The target is homoarginine-6-hydroxylase 2-ODD-C23.2, an enzyme from Arabidopsis thaliana. The site is a largely charged surface of loops and neighbouring helices, with aromatic side chains set among the charges.

Target sequence: MVIYHRKVVFTYVRAKRFYHFLNIEMVTDFKSLLPVIDISPLLAKCDDFDMAEDAGVVEVVGKLDRACRDVGFFYVIGHGISDDLINKVKEMTHQFFELPYEEKLKIKITPTAGYRGYQRIGVNFTSGKQDMHEAIDCYREFKQGKHGDIGKVLEGPNQWPGNPQEYKDLMEKYIKLCTDLSRNILRGISLALGGSPYEFEGKMLRDPFWVMRIIGYPGVNQENVIGCGAHTDYGLLTLINQDDDKTALQVKNVDGDWIPAIPIPGSFICNIGDMLTILSNGVYQSTLHKVINNSPKYRVCVAFFYETNFEAEVEPLDIFKEKHPRKETSQVAKRVVYGQHLINKVLTTFANLVENS

The starting design is a helical minibinder of 114 residues: DERVKRLIEAAEELLKEAEELIKNGDLEELIKAAEWLLLEVKYLIFEARMLMEQGDLEAARRLLQLATELINLAQEIVDLALKLNPDSEEAKRLLEEVKKLIDRLEQLLEEIKN

Binder helix 2 lies along the target loop from S196 to D207, helix 1 reaches that loop and the target helix bearing D318 and E322, and helix 4 rests against target F49. All structures and binding outcomes here are computed predictions, not measurements. Each round makes substitutions in the template, the best design so far.

Round 1 makes A10F/L30A/E47L. Binder A10 and L30 have no lasting contact with the target, while E47 sits near the like charge of target E199. The variant is predicted to be a far weaker binder than the template. The new F10 leans on target K203, which binder E13 no longer lies against, and L47 finds no partner. Crowding at K203 or lost polarity at position 47 could be responsible.

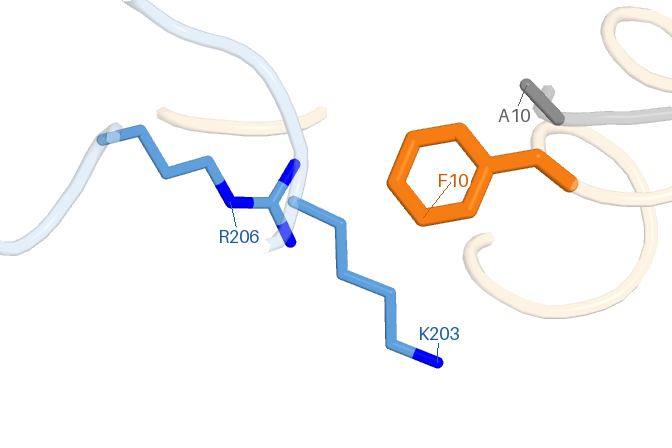
A10F is shown beside target K203 and R206, with the old side chain gray, the new one orange and target residues blue. Each close-up shows one of several predicted models, with close polar atoms joined by dashes; the text counts only contacts that most of the models share.

Round 2 tries A10L/E47L, replacing the same free alanine and the same glutamate near target E199. Against the template, it likely loses on binding by a wide margin. Binder L10 also takes over E13's packing against target K203. A large loss thus occurs without L30A, although the two hydrophobic substitutions remain entangled.

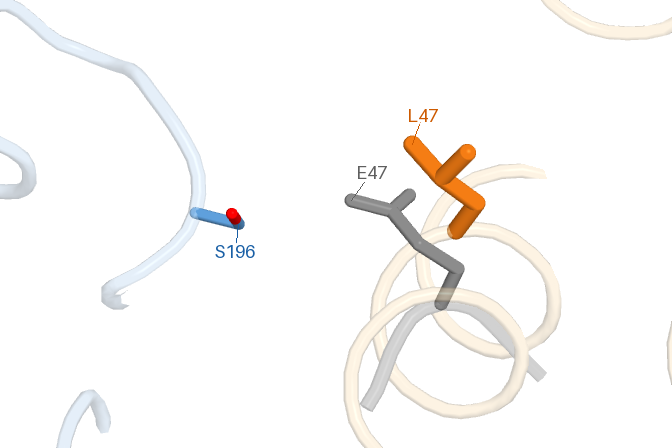
E47L is shown with target S196.

Round 3 introduces A10R/A33M/E53K. Neither alanine engages the target, and binder E53 faces a like charge, the target's own E53. The set is predicted to enhance affinity and becomes the template. Binder K53 forms a salt bridge with target E53, R10 donates a hydrogen bond to the backbone of target E201, and M33 stays out of contact. Turning repulsion into attraction is a plausible reason, as is the new backbone bond, but neither is tested alone.

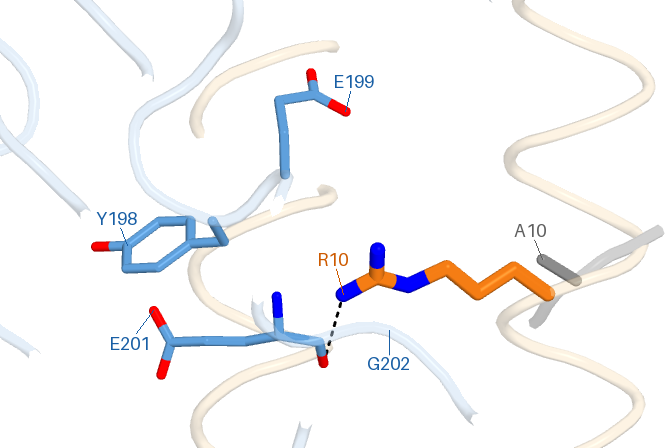
A10R is shown with target Y198, E199, E201 and G202.

Round 4 makes R6N/I45M/E47Q. In the template, binder R6 pairs with target D318 and E322, I45 touches target F49, and E47 hydrogen-bonds to target S196 near E199. The variant performs worse in the prediction. Binder M45 still meets F49, but Q47 only grazes S196 and E199, and N6 loses both acids. A short, neutral amide cannot replace arginine's salt bridges, which may account for the decline.

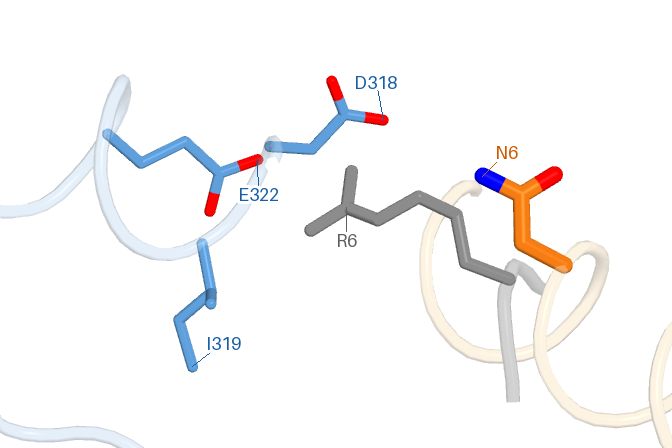
R6N is shown with target D318, I319 and E322.

Round 5 tests L39I/E47Y. Binder L39 lies against target Y198 and E201, and E47 is bonded to target S196. As modelled, the variant binds neither more strongly nor more weakly, and the template stays. Binder I39 keeps both neighbours, while Y47 rests on S196 and hydrogen-bonds to target E199. These gains may be offset in helix 1, where R10 loses its backbone bond.

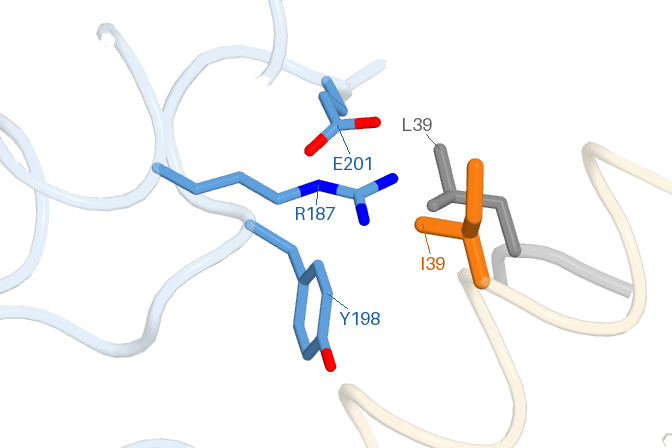
L39I is shown with target R187, Y198 and E201.

Round 6 combines I45F/E47Y, changing the binder residues that meet target F49 and S196. It likely ties with the template on binding and is set aside. Binder F45 only brushes F49, whereas Y47 bonds to target E199 and the S196 backbone and reaches I319. Binder R3 gives up I319 and R10 again loses its bond, so contacts seem to be traded.

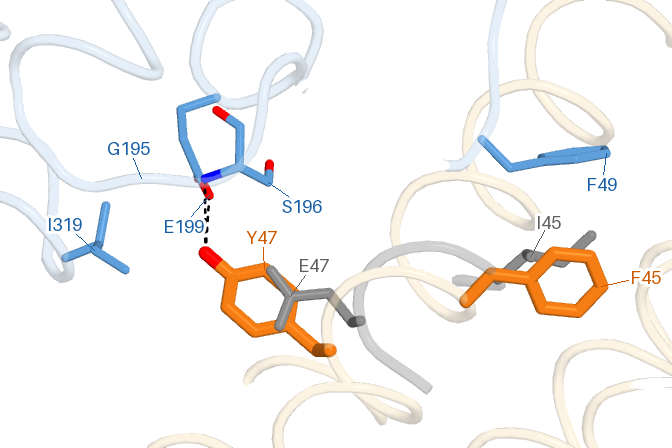
E47Y and I45F are shown with target F49, G195, S196, E199 and I319.

Round 7 makes R10A/L39I, removing the arginine bonded to the target E201 backbone and reshaping the leucine beside target Y198 and E201. The pair is computed to be affinity-neutral and is not kept. Binder A10 has no partner and I39 retains only E201, while binder L14 and E40 pick up target R206. Arginine at position 10 appears dispensable here, perhaps because these contacts compensate.

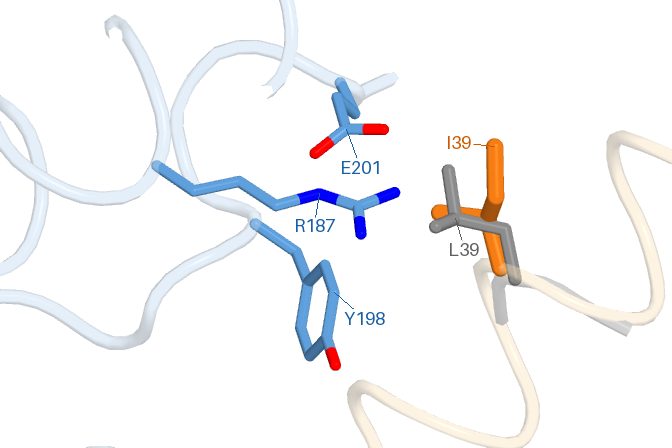
L39I is shown among target R187, Y198 and E201.

Round 8 tries L39I/L101A, at one leucine touching target Y198 and E201 and another, in helix 4, touching target F49. The variant is predicted to perform slightly better and becomes the template. Both new residues keep those partners. Binder R104 and R49 gain salt bridges to target D50 and E53 respectively, and K42 bonds to the backbone of target D47. The smaller A101 may let this region settle differently, though its effect is not isolated.

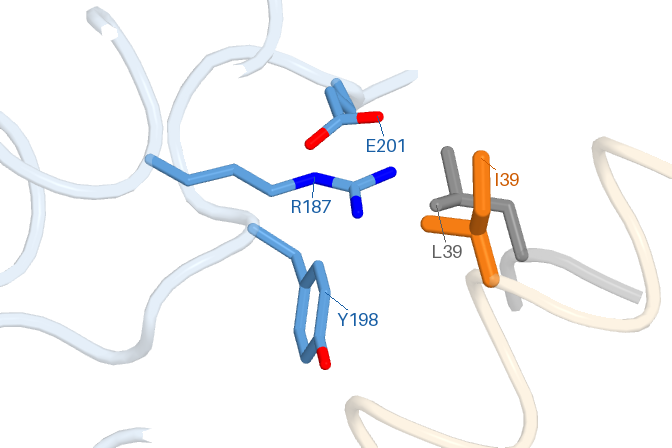
L39I is shown next to target R187, Y198 and E201.

Round 9 makes V4L/E40D, at two binder positions without persistent target contacts. The variant is expected to be neither the stronger nor the weaker binder, and is dropped. Neither L4 nor D40 engages the target, consistent with conservative changes having little effect.

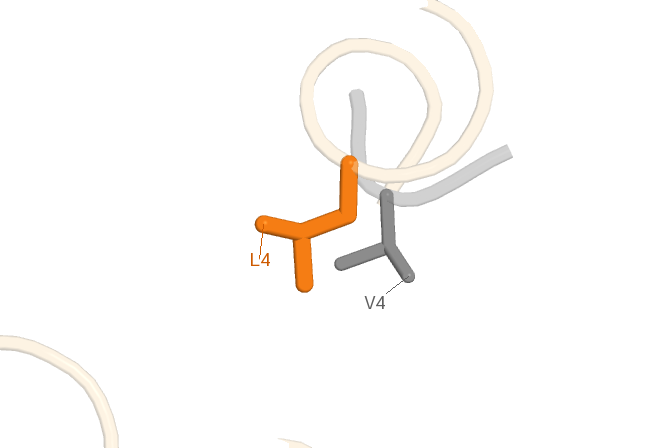
V4L is shown, with no target residue near enough to draw.

Round 10 tests L80A alone, at a helix 3 position away from the interface. It likely ties on binding, leaving the template unchanged. Binder A80 is equally uninvolved, yet R3 loses target E199 and I319, which suggests that those contacts shift easily and count for little.

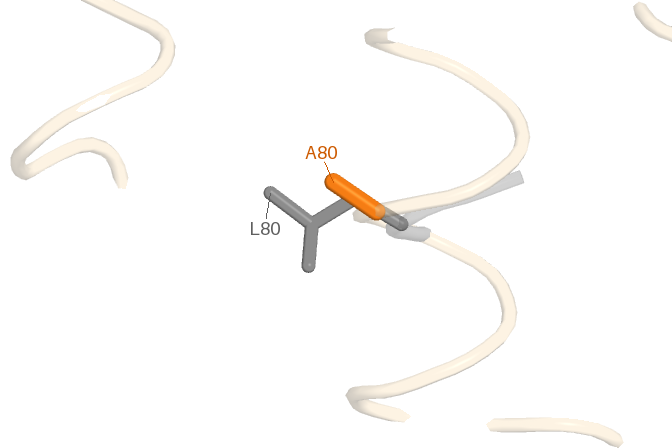
L80A is shown, with no target residue within drawing range.

Round 11 introduces E2P/E40D/E47Y. Binder E2 and E40 have no stable partners, and E47 lies near target E199. The predicted effect on affinity is neutral, and the set is not retained. Binder P2 stays free, D40 skims target E201, and Y47 again bonds to target S196 and E199. Binder Y43 loses its own bond to E199, so one tyrosine may simply replace the other.

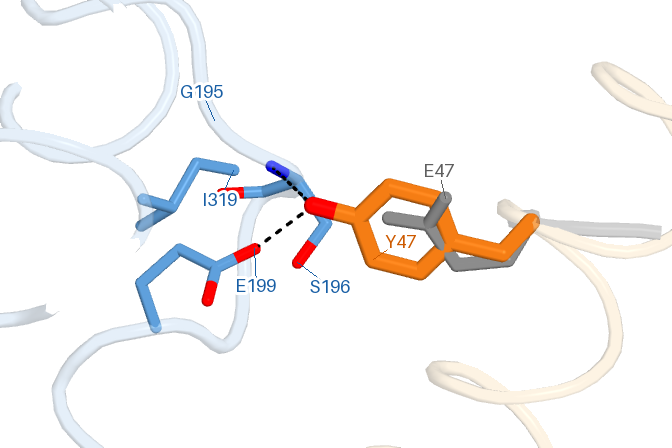
E47Y is shown with target G195, S196, E199 and I319.

Round 12 makes E19K/E40D/I45F/Q54E. Of the four old residues only I45 touches the target, at F49. The variant performs slightly better in the prediction and becomes the template. Binder D40 now forms a salt bridge with target R206 and F45 lies against F49, while K19 and E54 make no contact. The ion pair and aromatic contact may help, but E40D and I45F each appeared in ties, so any benefit from them seems to depend on context.

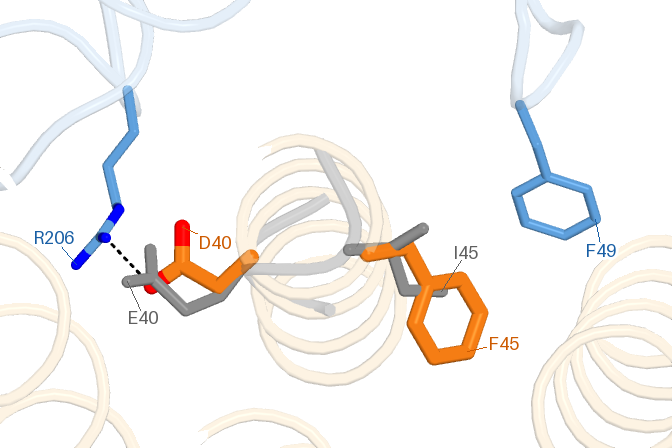
I45F and E40D are shown with target F49 and R206.

Round 13 tries D26Y/K42D. Binder D26, in a loop, pairs with target K143. Binder K42 touches target F49 and Y198 and bonds to the D47 backbone, close to the like charge of R187. Modelled binding is neither stronger nor weaker, and the template stands. Binder Y26 lies against K143, and D42 keeps Y198 but sits near the acidic D47. The contacts do not explain why these changes cost so little.

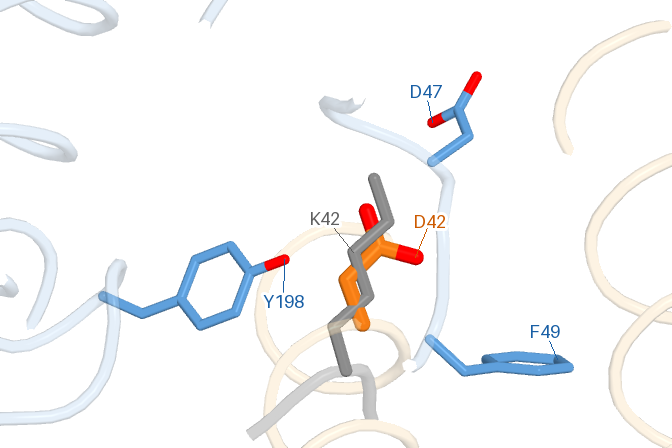
K42D is shown with target D47, F49 and Y198.

Round 14 makes R10N/I39N/K53N. Binder R10 bonds to the backbone of target Y198 and E201, I39 nestles against the same residues, and K53 pairs with target E53. Against the template, the variant likely loses on binding. Binder N10 and N53 only graze target K203 and M1 respectively, and N39 exchanges packing for a hydrogen bond to E201. Since alanine was tolerated at position 10, the lost packing or salt bridge is the likelier cause.

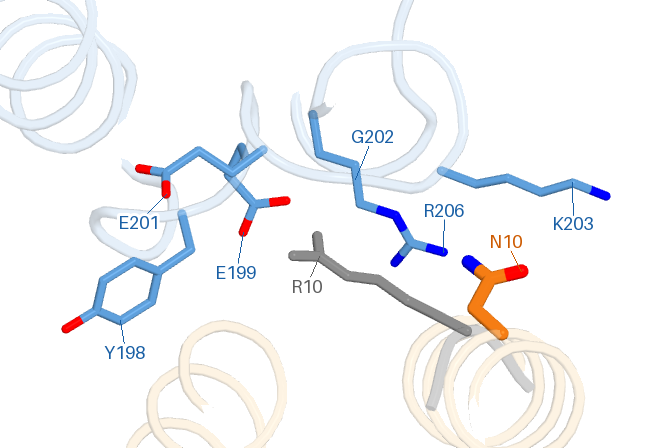
R10N is shown with target Y198, E199, E201, G202, K203 and R206.

The best design is the round 12 template, carrying A10R/E19K/A33M/L39I/E40D/I45F/E53K/Q54E/L101A. It is predicted to bind far better than the starting design, through a confidently modelled interface.

Final sequence: DERVKRLIERAEELLKEAKELIKNGDLEELIKMAEWLLIDVKYLFFEARMLMKEGDLEAARRLLQLATELINLAQEIVDLALKLNPDSEEAKRLLEEVKKAIDRLEQLLEEIKN

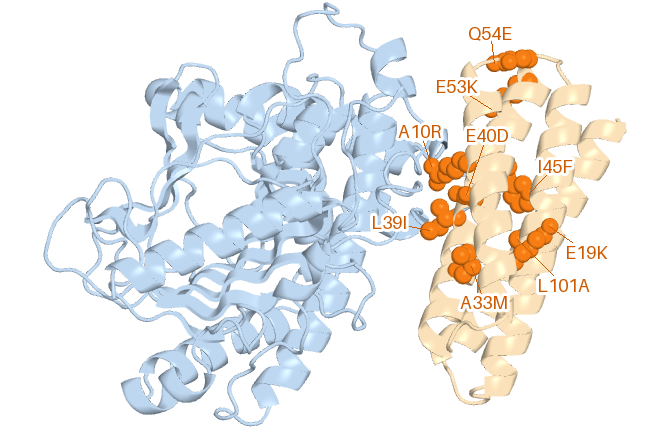
The final complex is shown with the target pale blue, the binder pale orange and side chains that differ from the start as orange spheres.

The predictions favor a binder whose helix 2 lays aromatic and aliphatic side chains on the target loops: W36 on target R206 and D207, isoleucine or leucine at 39 on target Y198, Y43 and F46 along target S196 to E199, and a hydrophobic residue at 45 on target F49. Binder W36, Y43 and F46 were never varied, so their importance is inferred from contacts alone. Alanine suffices at binder position 101.

Around this core, the predictions favor complementary charges: binder R6 toward target D318 and E322, binder R49, K53 and R104 toward target D50 and E53, and binder D40 toward target R206. Binder position 10 accepts arginine or alanine, and 47 accepts glutamate or tyrosine. Best avoided, though each was tested only in combination, are a bulky hydrophobe at 10 together with leucine at 47, and short neutral amides in place of the charges at 6 and 53 or the packing residue at 39.